# Covering a mixed surface on an anti-sigma-factor antagonist

How does a small protein cover an oily patch without stranding the charges around it? This site on an Anaeromyxobacter anti-sigma-factor antagonist sets leucines, isoleucine and alanine beside lysine and arginine, whose charges need either water or a partner. The structures here come from models, and every effect on binding is computed from them rather than measured.

Target: MLHLRLEHRNGALVVTPLAARLDAESAVELRTLIAGQAVGRRRVVVSLEHVATMDGSALAALISILKSMDPGAELRLARASPSVRALLARTRLDALFPTFDDEAAALGG

Starting binder, 79 residues: EEEEEEEEEERRRRLKRRFLDAQERFMQVEGPKEISDDDIEAFYDWFERELEERPDDEEEFEEAFERFLERARRRRRRR

Predicted structure:
Amino acid sequence: MLHLRLEHRNGALVVTPLAARLDAESAVELRTLIAGQAVGRRRVVVSLEHVATMDGSALAALISILKSMDPGAELRLARASPSVRALLARTRLDALFPTFDDEAAALGG
Amino acid sequence: EEEEEEEEEERRRRLKRRFLDAQERFMQVEGPKEISDDDIEAFYDWFERELEERPDDEEEFEEAFERFLERARRRRRRR
Repeated sequence: MLHLRLEHRNGALVVTPLAARLDAESAVELRTLIAGQAVGRRRVVVSLEHVATMDGSALAALISILKSMDPGAELRLARASPSVRALLARTRLDALFPTFDDEAAALGG
Repeated sequence: EEEEEEEEEERRRRLKRRFLDAQERFMQVEGPKEISDDDIEAFYDWFERELEERPDDEEEFEEAFERFLERARRRRRRR
């Protein structure tokens, strides 16, 4: 079972998964919990502060969430570990998910 | 002329959605195991080639993509 922290800041939704690893099971839960909350929002920030690793299933879930958002809306990432940043770059998904050092930067602009 | 611009914009949206669908499906196929740089390059090279060849033929694209995904599944089983 995936535990999340949800926070509303500056008109955006900030989601903080409390798991160290996002894999197939947690990816399904992440998509389920976020997709309904992301409807109608121009910006969703997923904070990866606690996440050490992600696999391809977690990446697919992020893509699925982005697909459920309105055109022009963004799914931004904050506090991605070096491992997760490398994964995003290798898979060329960093172009889909702008990545920031912290939540304040991800909310700024 | 405005109708042509709207048709081109709709075409771009269809292509963008097709790209996102393909990325999602590729990540699900490769996701349980370590994704190699060669597999990633093969996917993007394949996708760009198919888009250049058959940008509006969705049925042919889907058939080619299913073949690509099956090859990816075979590579994963060998590891």

The binder's first helix lies across the target's Ala60, Ile63, Lys67 and Leu93. A loop then passes Gly56, and the second helix meets Arg90, Thr91 and Arg92. All changes are in the binder, and all residues mentioned from 55 upward are the target's. Each mutant is compared with the reference, the best design so far.

## Mutant 1

Glutamine 23 to leucine and methionine 27 to glutamine bring a large predicted loss, with no reliable docked arrangement. On the first helix, Gln23 only grazes the target, but Met27 nestles among Gly56, Leu59, Ala60, Thr91 and Leu93. A polar amide plausibly suits that greasy spot poorly.

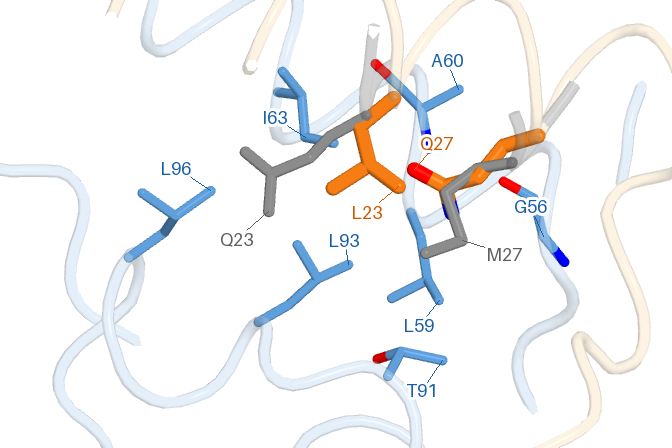
Positions 23 and 27 near target Leu59, Ile63 and Leu93, overlaid on the earlier pose, with old side chains gray, new ones orange and target residues blue. Throughout, dashed lines are the polar contacts of just the one model drawn; the text counts only contacts that most of the models share.

## Mutant 2

With methionine 27 to isoleucine and tyrosine 44 to glutamine, the modelled interface deteriorates sharply, and placement becomes uncertain. Isoleucine is oily but branches near the backbone. Glutamine lacks the second-helix ring that covers Thr91 and Arg92 while hydrogen-bonding to Thr91's backbone. Either could matter.

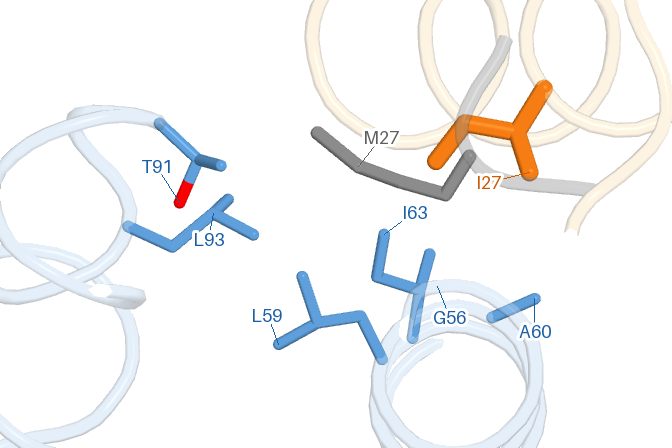
Methionine 27 to isoleucine near target Leu59, Thr91 and Leu93.

## Mutant 3

Changing glutamate 24 to histidine and serine 36 to lysine is predicted to impair binding severely. No convincing complex emerges. Ser36, in the loop, only skims Arg90, whereas Glu24 lies along Ala60, Ile63 and Ser64 and salt-bridges Lys67. Losing that negative charge is a likely cause.

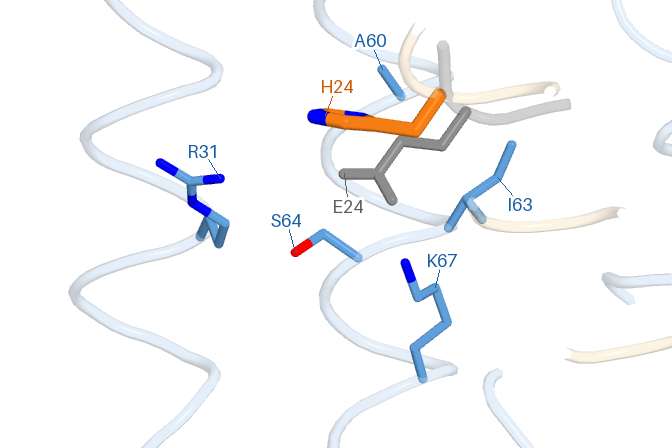
Glutamate 24 to histidine, overlaid on the earlier pose near target Ser64 and Lys67.

## Mutant 4

The modelled interaction gets weaker with glycine 31 to histidine and serine 36 to tryptophan. Gly31's backbone hydrogen bond to Gly56 disappears, and neither new ring finds a lasting partner. The loop may need a shape that glycine adopts easily.

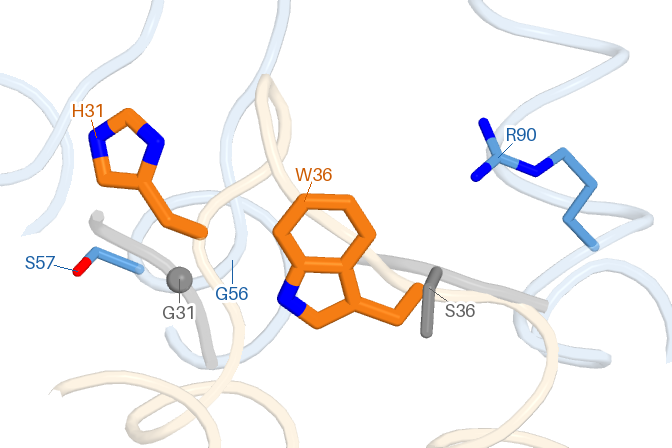
Glycine 31 to histidine and serine 36 to tryptophan, with target Gly56, Ser57 and Arg90.

## Mutant 5

Isoleucine 35 to glutamate and isoleucine 40 to valine are together predicted to be very harmful. Loop position 35 loses its backbone hydrogen bond to Arg90, and second-helix position 40 keeps Thr91 but lets go of Arg90. Met27 also leaves Gly56 and Gln28 leaves Ala60, suggesting a wider shift.

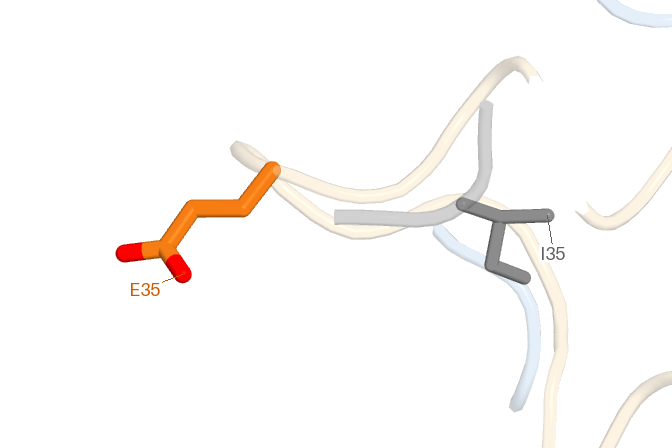
Isoleucine 35 to glutamate, with the old binder overlaid on the new pose and no target residue close enough to draw.

## Mutant 6

Methionine 27 to phenylalanine and valine 29 to isoleucine yield a predicted gain. Phe27 keeps Gly56, Leu59, Thr91 and Leu93, though not Ala60; loop position 29 has no stable contact either way. A rigid, flat ring may fill this hydrophobic spot better than a flexible chain. Both changes enter the reference.

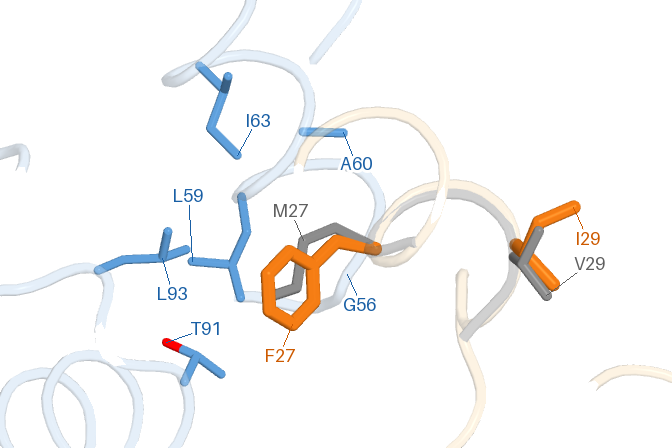
Methionine 27 to phenylalanine and valine 29 to isoleucine, with target Leu59, Thr91 and Leu93.

## Mutant 7

With glutamate 3 to tyrosine and proline 32 to glycine, the modelled interface improves. Position 3 stays clear of the target. Pro32 merely brushes Asp55, but Gly32 makes a backbone hydrogen bond with Gly56. Glycine offers flexibility and the amide hydrogen that proline lacks, which may explain the result. Both changes carry forward.

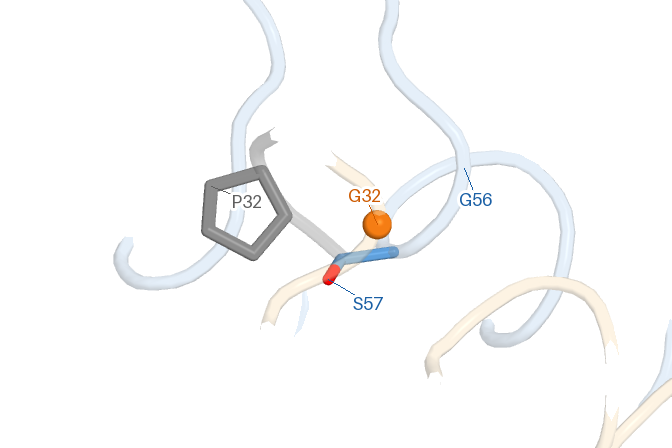
Proline 32 to glycine near target Gly56 and Ser57, with the old binder overlaid on the new pose.

## Mutant 8

Glutamate 5 to glycine and isoleucine 40 to valine are predicted to be helpful, and this mutant becomes the reference. The contacts do not explain why: position 5 has no steady partner, and Val40 again keeps Thr91 but not Arg90. Valine's acceptance here points to Glu35 as mutant 5's problem, although the backgrounds differ.

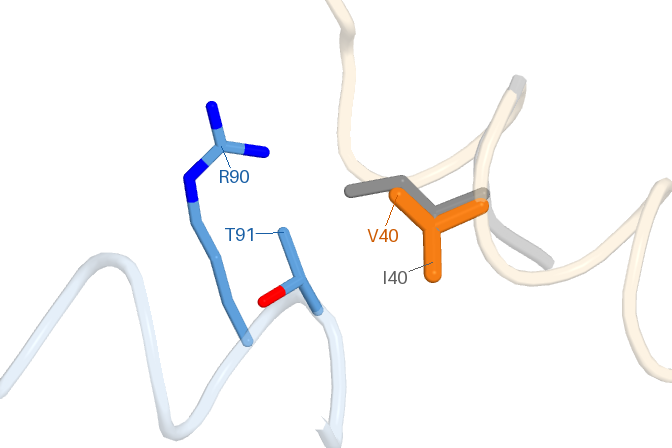
Isoleucine 40 to valine beside target Arg90 and Thr91.

## Mutant 9

A large predicted loss follows glutamate 24 to arginine and glutamine 28 to glutamate, leaving no trustworthy pose. In the reference, Glu24 pairs with Lys67 and also hydrogen-bonds to Ser64. Arginine would face that lysine with a like charge, while Glu28 puts a charge where glutamine rests on nonpolar Ala60.

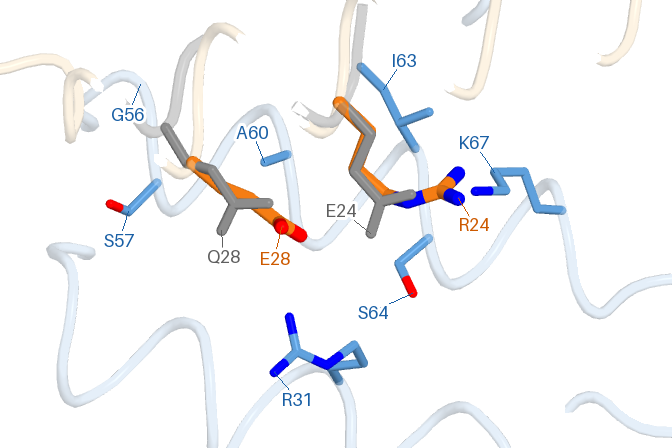
Glutamate 24 to arginine and glutamine 28 to glutamate, overlaid on the earlier pose near target Ala60, Ser64 and Lys67.

## Mutant 10

Glutamine 28 to alanine and phenylalanine 47 to leucine weaken the modelled interaction. Ala28 hardly reaches Ala60, and position 47 has no steady target contact. The reference's loop hydrogen bonds, Gly31 to Ser57 and Gly32 to Gly56, give way to one from Gly31 to Gly56. A new Glu48 salt bridge with Arg92 apparently fails to compensate.

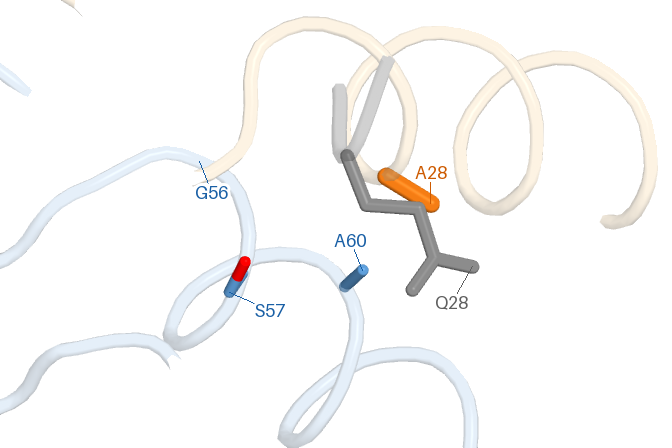
Glutamine 28 to alanine near target Gly56, Ser57 and Ala60.

## Mutant 11

Lysine 33 to leucine and tryptophan 46 to phenylalanine are predicted to impair binding. Neither position, in the loop and second helix respectively, holds the target before or after. Yet both glycines lose their hydrogen bonds, while Gln28 gains one to Ser57. The effect may travel through the binder's own fold.

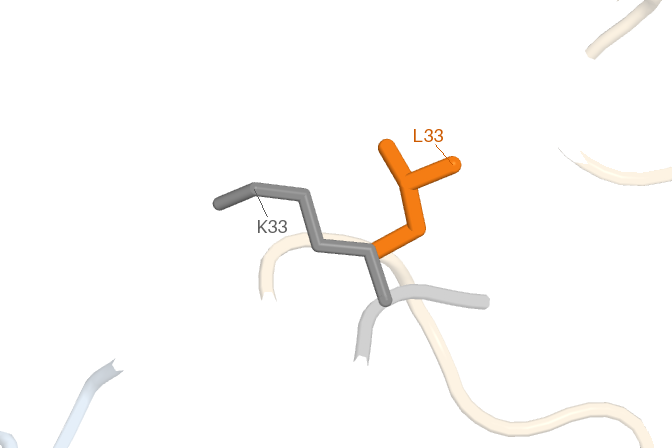
Lysine 33 to leucine, with no target residue close enough to draw.

## Mutant 12

The modelled interface deteriorates greatly with leucine 20 to valine and phenylalanine 27 to isoleucine. Shorter Val20 keeps Lys67 and Leu96 but misses Ile63. Ile27 touches the same residues as Phe27, yet Glu24 leaves Ala60 and the glycines' bonds rearrange as in mutant 10. These smaller, branched side chains may seat the first helix differently.

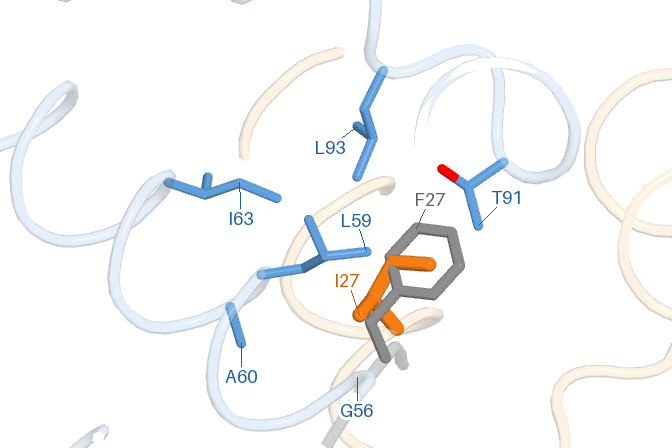
Phenylalanine 27 to isoleucine near target Gly56, Thr91 and Leu93.

## Mutant 13

Phenylalanine 27 to tyrosine and glycine 31 to tyrosine produce a predicted loss. Tyr27 keeps the ring's contacts and adds a hydrogen bond to Thr91's backbone. Tyr31, however, loses the Ser57 bond, Gly32 switches from Gly56 to Asp55, and Val40 leaves Thr91. As in mutant 4, bulk at 31 is suspect, so Tyr27's own effect remains unknown.

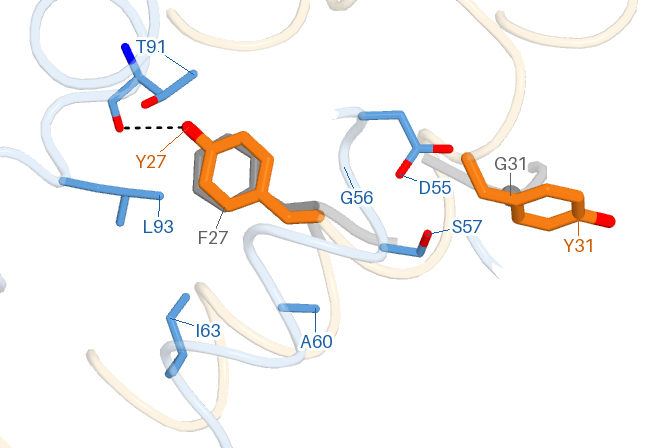
Tyrosines at 27 and 31, with target Asp55, Ser57 and Thr91.

## Mutant 14

With glutamine 23 to tryptophan and isoleucine 35 to leucine, the modelled interaction gets much weaker. Trp23 presses against Ile63, Thr91 and Leu93, Phe19 reaches Leu93, and Leu35 preserves the backbone bond to Arg90. But Glu24 and Gln28 leave Ala60, and Gly32 releases Gly56. The large ring may wedge the helix out of place.

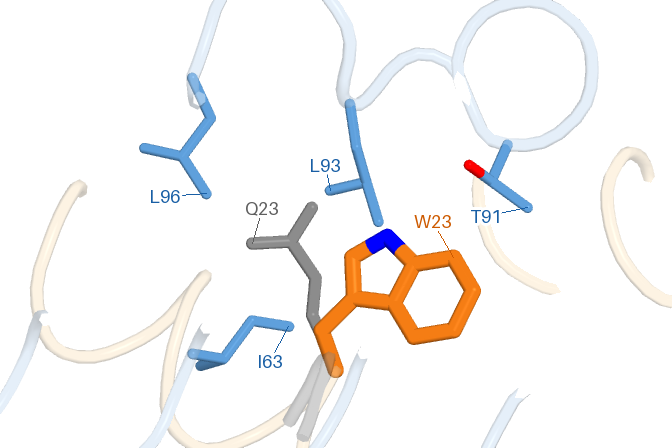
Glutamine 23 to tryptophan among target Ile63, Thr91, Leu93 and Leu96.

## Mutant 15

Glutamine 23 to lysine and phenylalanine 27 to glutamate are predicted to be severely harmful, and the binder finds no dependable position. Both put charges toward the oily surface around Leu93. Shedding water there would be costly, especially for glutamate in the ring's place.

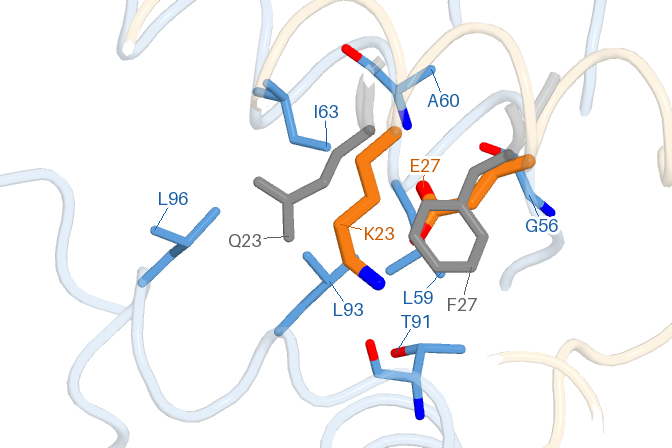
Lysine at 23 and glutamate at 27, overlaid on the earlier pose near target Ile63, Leu93 and Leu96.

## Mutant 16

Glutamate 24 to arginine and aspartate 37 to methionine cause a steep predicted loss, again without a credible complex. The changes remove the acids behind the salt bridges from Glu24 to Lys67 and from second-helix Asp37 to Arg90. Their separate costs are unknown.

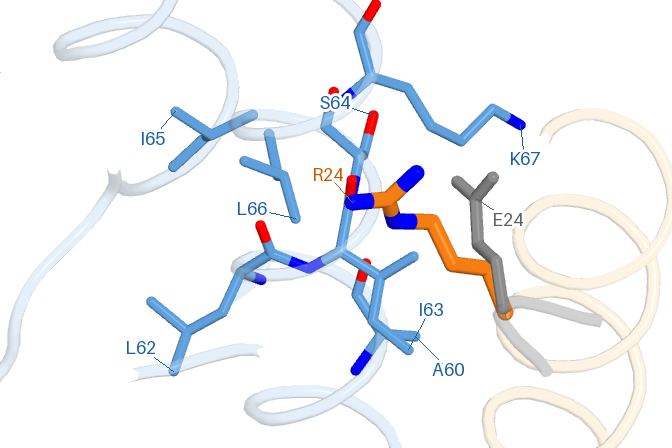
Glutamate 24 to arginine, overlaid on the earlier pose near target Ile63, Ser64 and Lys67.

## What this target wants

The best design is mutant 8, with a confidently modelled interface and a large predicted gain over the start. It carries Tyr3, Gly5, Phe27, Ile29, Gly32 and Val40.

Final sequence: EEYEGEEEEERRRRLKRRFLDAQERFFQIEGGKEISDDDVEAFYDWFERELEERPDDEEEFEEAFERFLERARRRRRRR

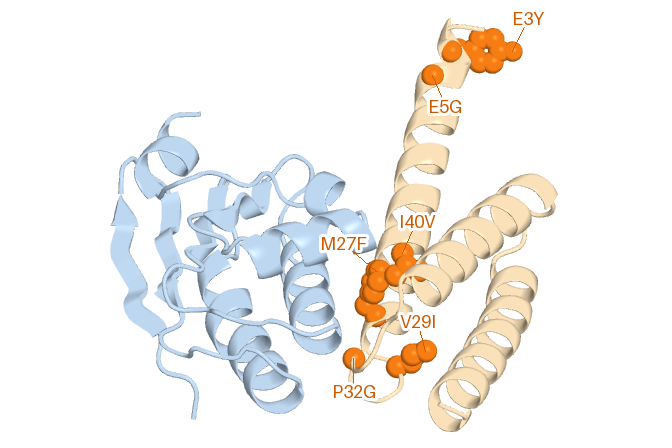
The final complex, with the target pale blue, the binder pale orange and changed side chains as orange spheres.

Because changes come in pairs, individual preferences are inferences. On the first helix, the predictions favor phenylalanine at 27 against Gly56, Thr91 and Leu93, leucine at 20 against Ile63 and Leu96, and glutamine at 28 over Ala60. They favor acids facing the target's positive charges: Asp21 and Glu24 for Lys67, and Asp37 for Arg90.

In the loop, they favor glycines at 31 and 32, whose backbones meet Ser57 and Gly56, and isoleucine at 35, whose backbone meets Arg90. On the second helix, a small hydrophobic Val40 and aromatic Tyr44 cover Thr91.

The models argue against charged, amide or isoleucine side chains at 27, losing the acid at 24, bulk at 31, and tryptophan at 23. New contacts seem to offer little when they come at the expense of the helix's fit or the loop's hydrogen bonds.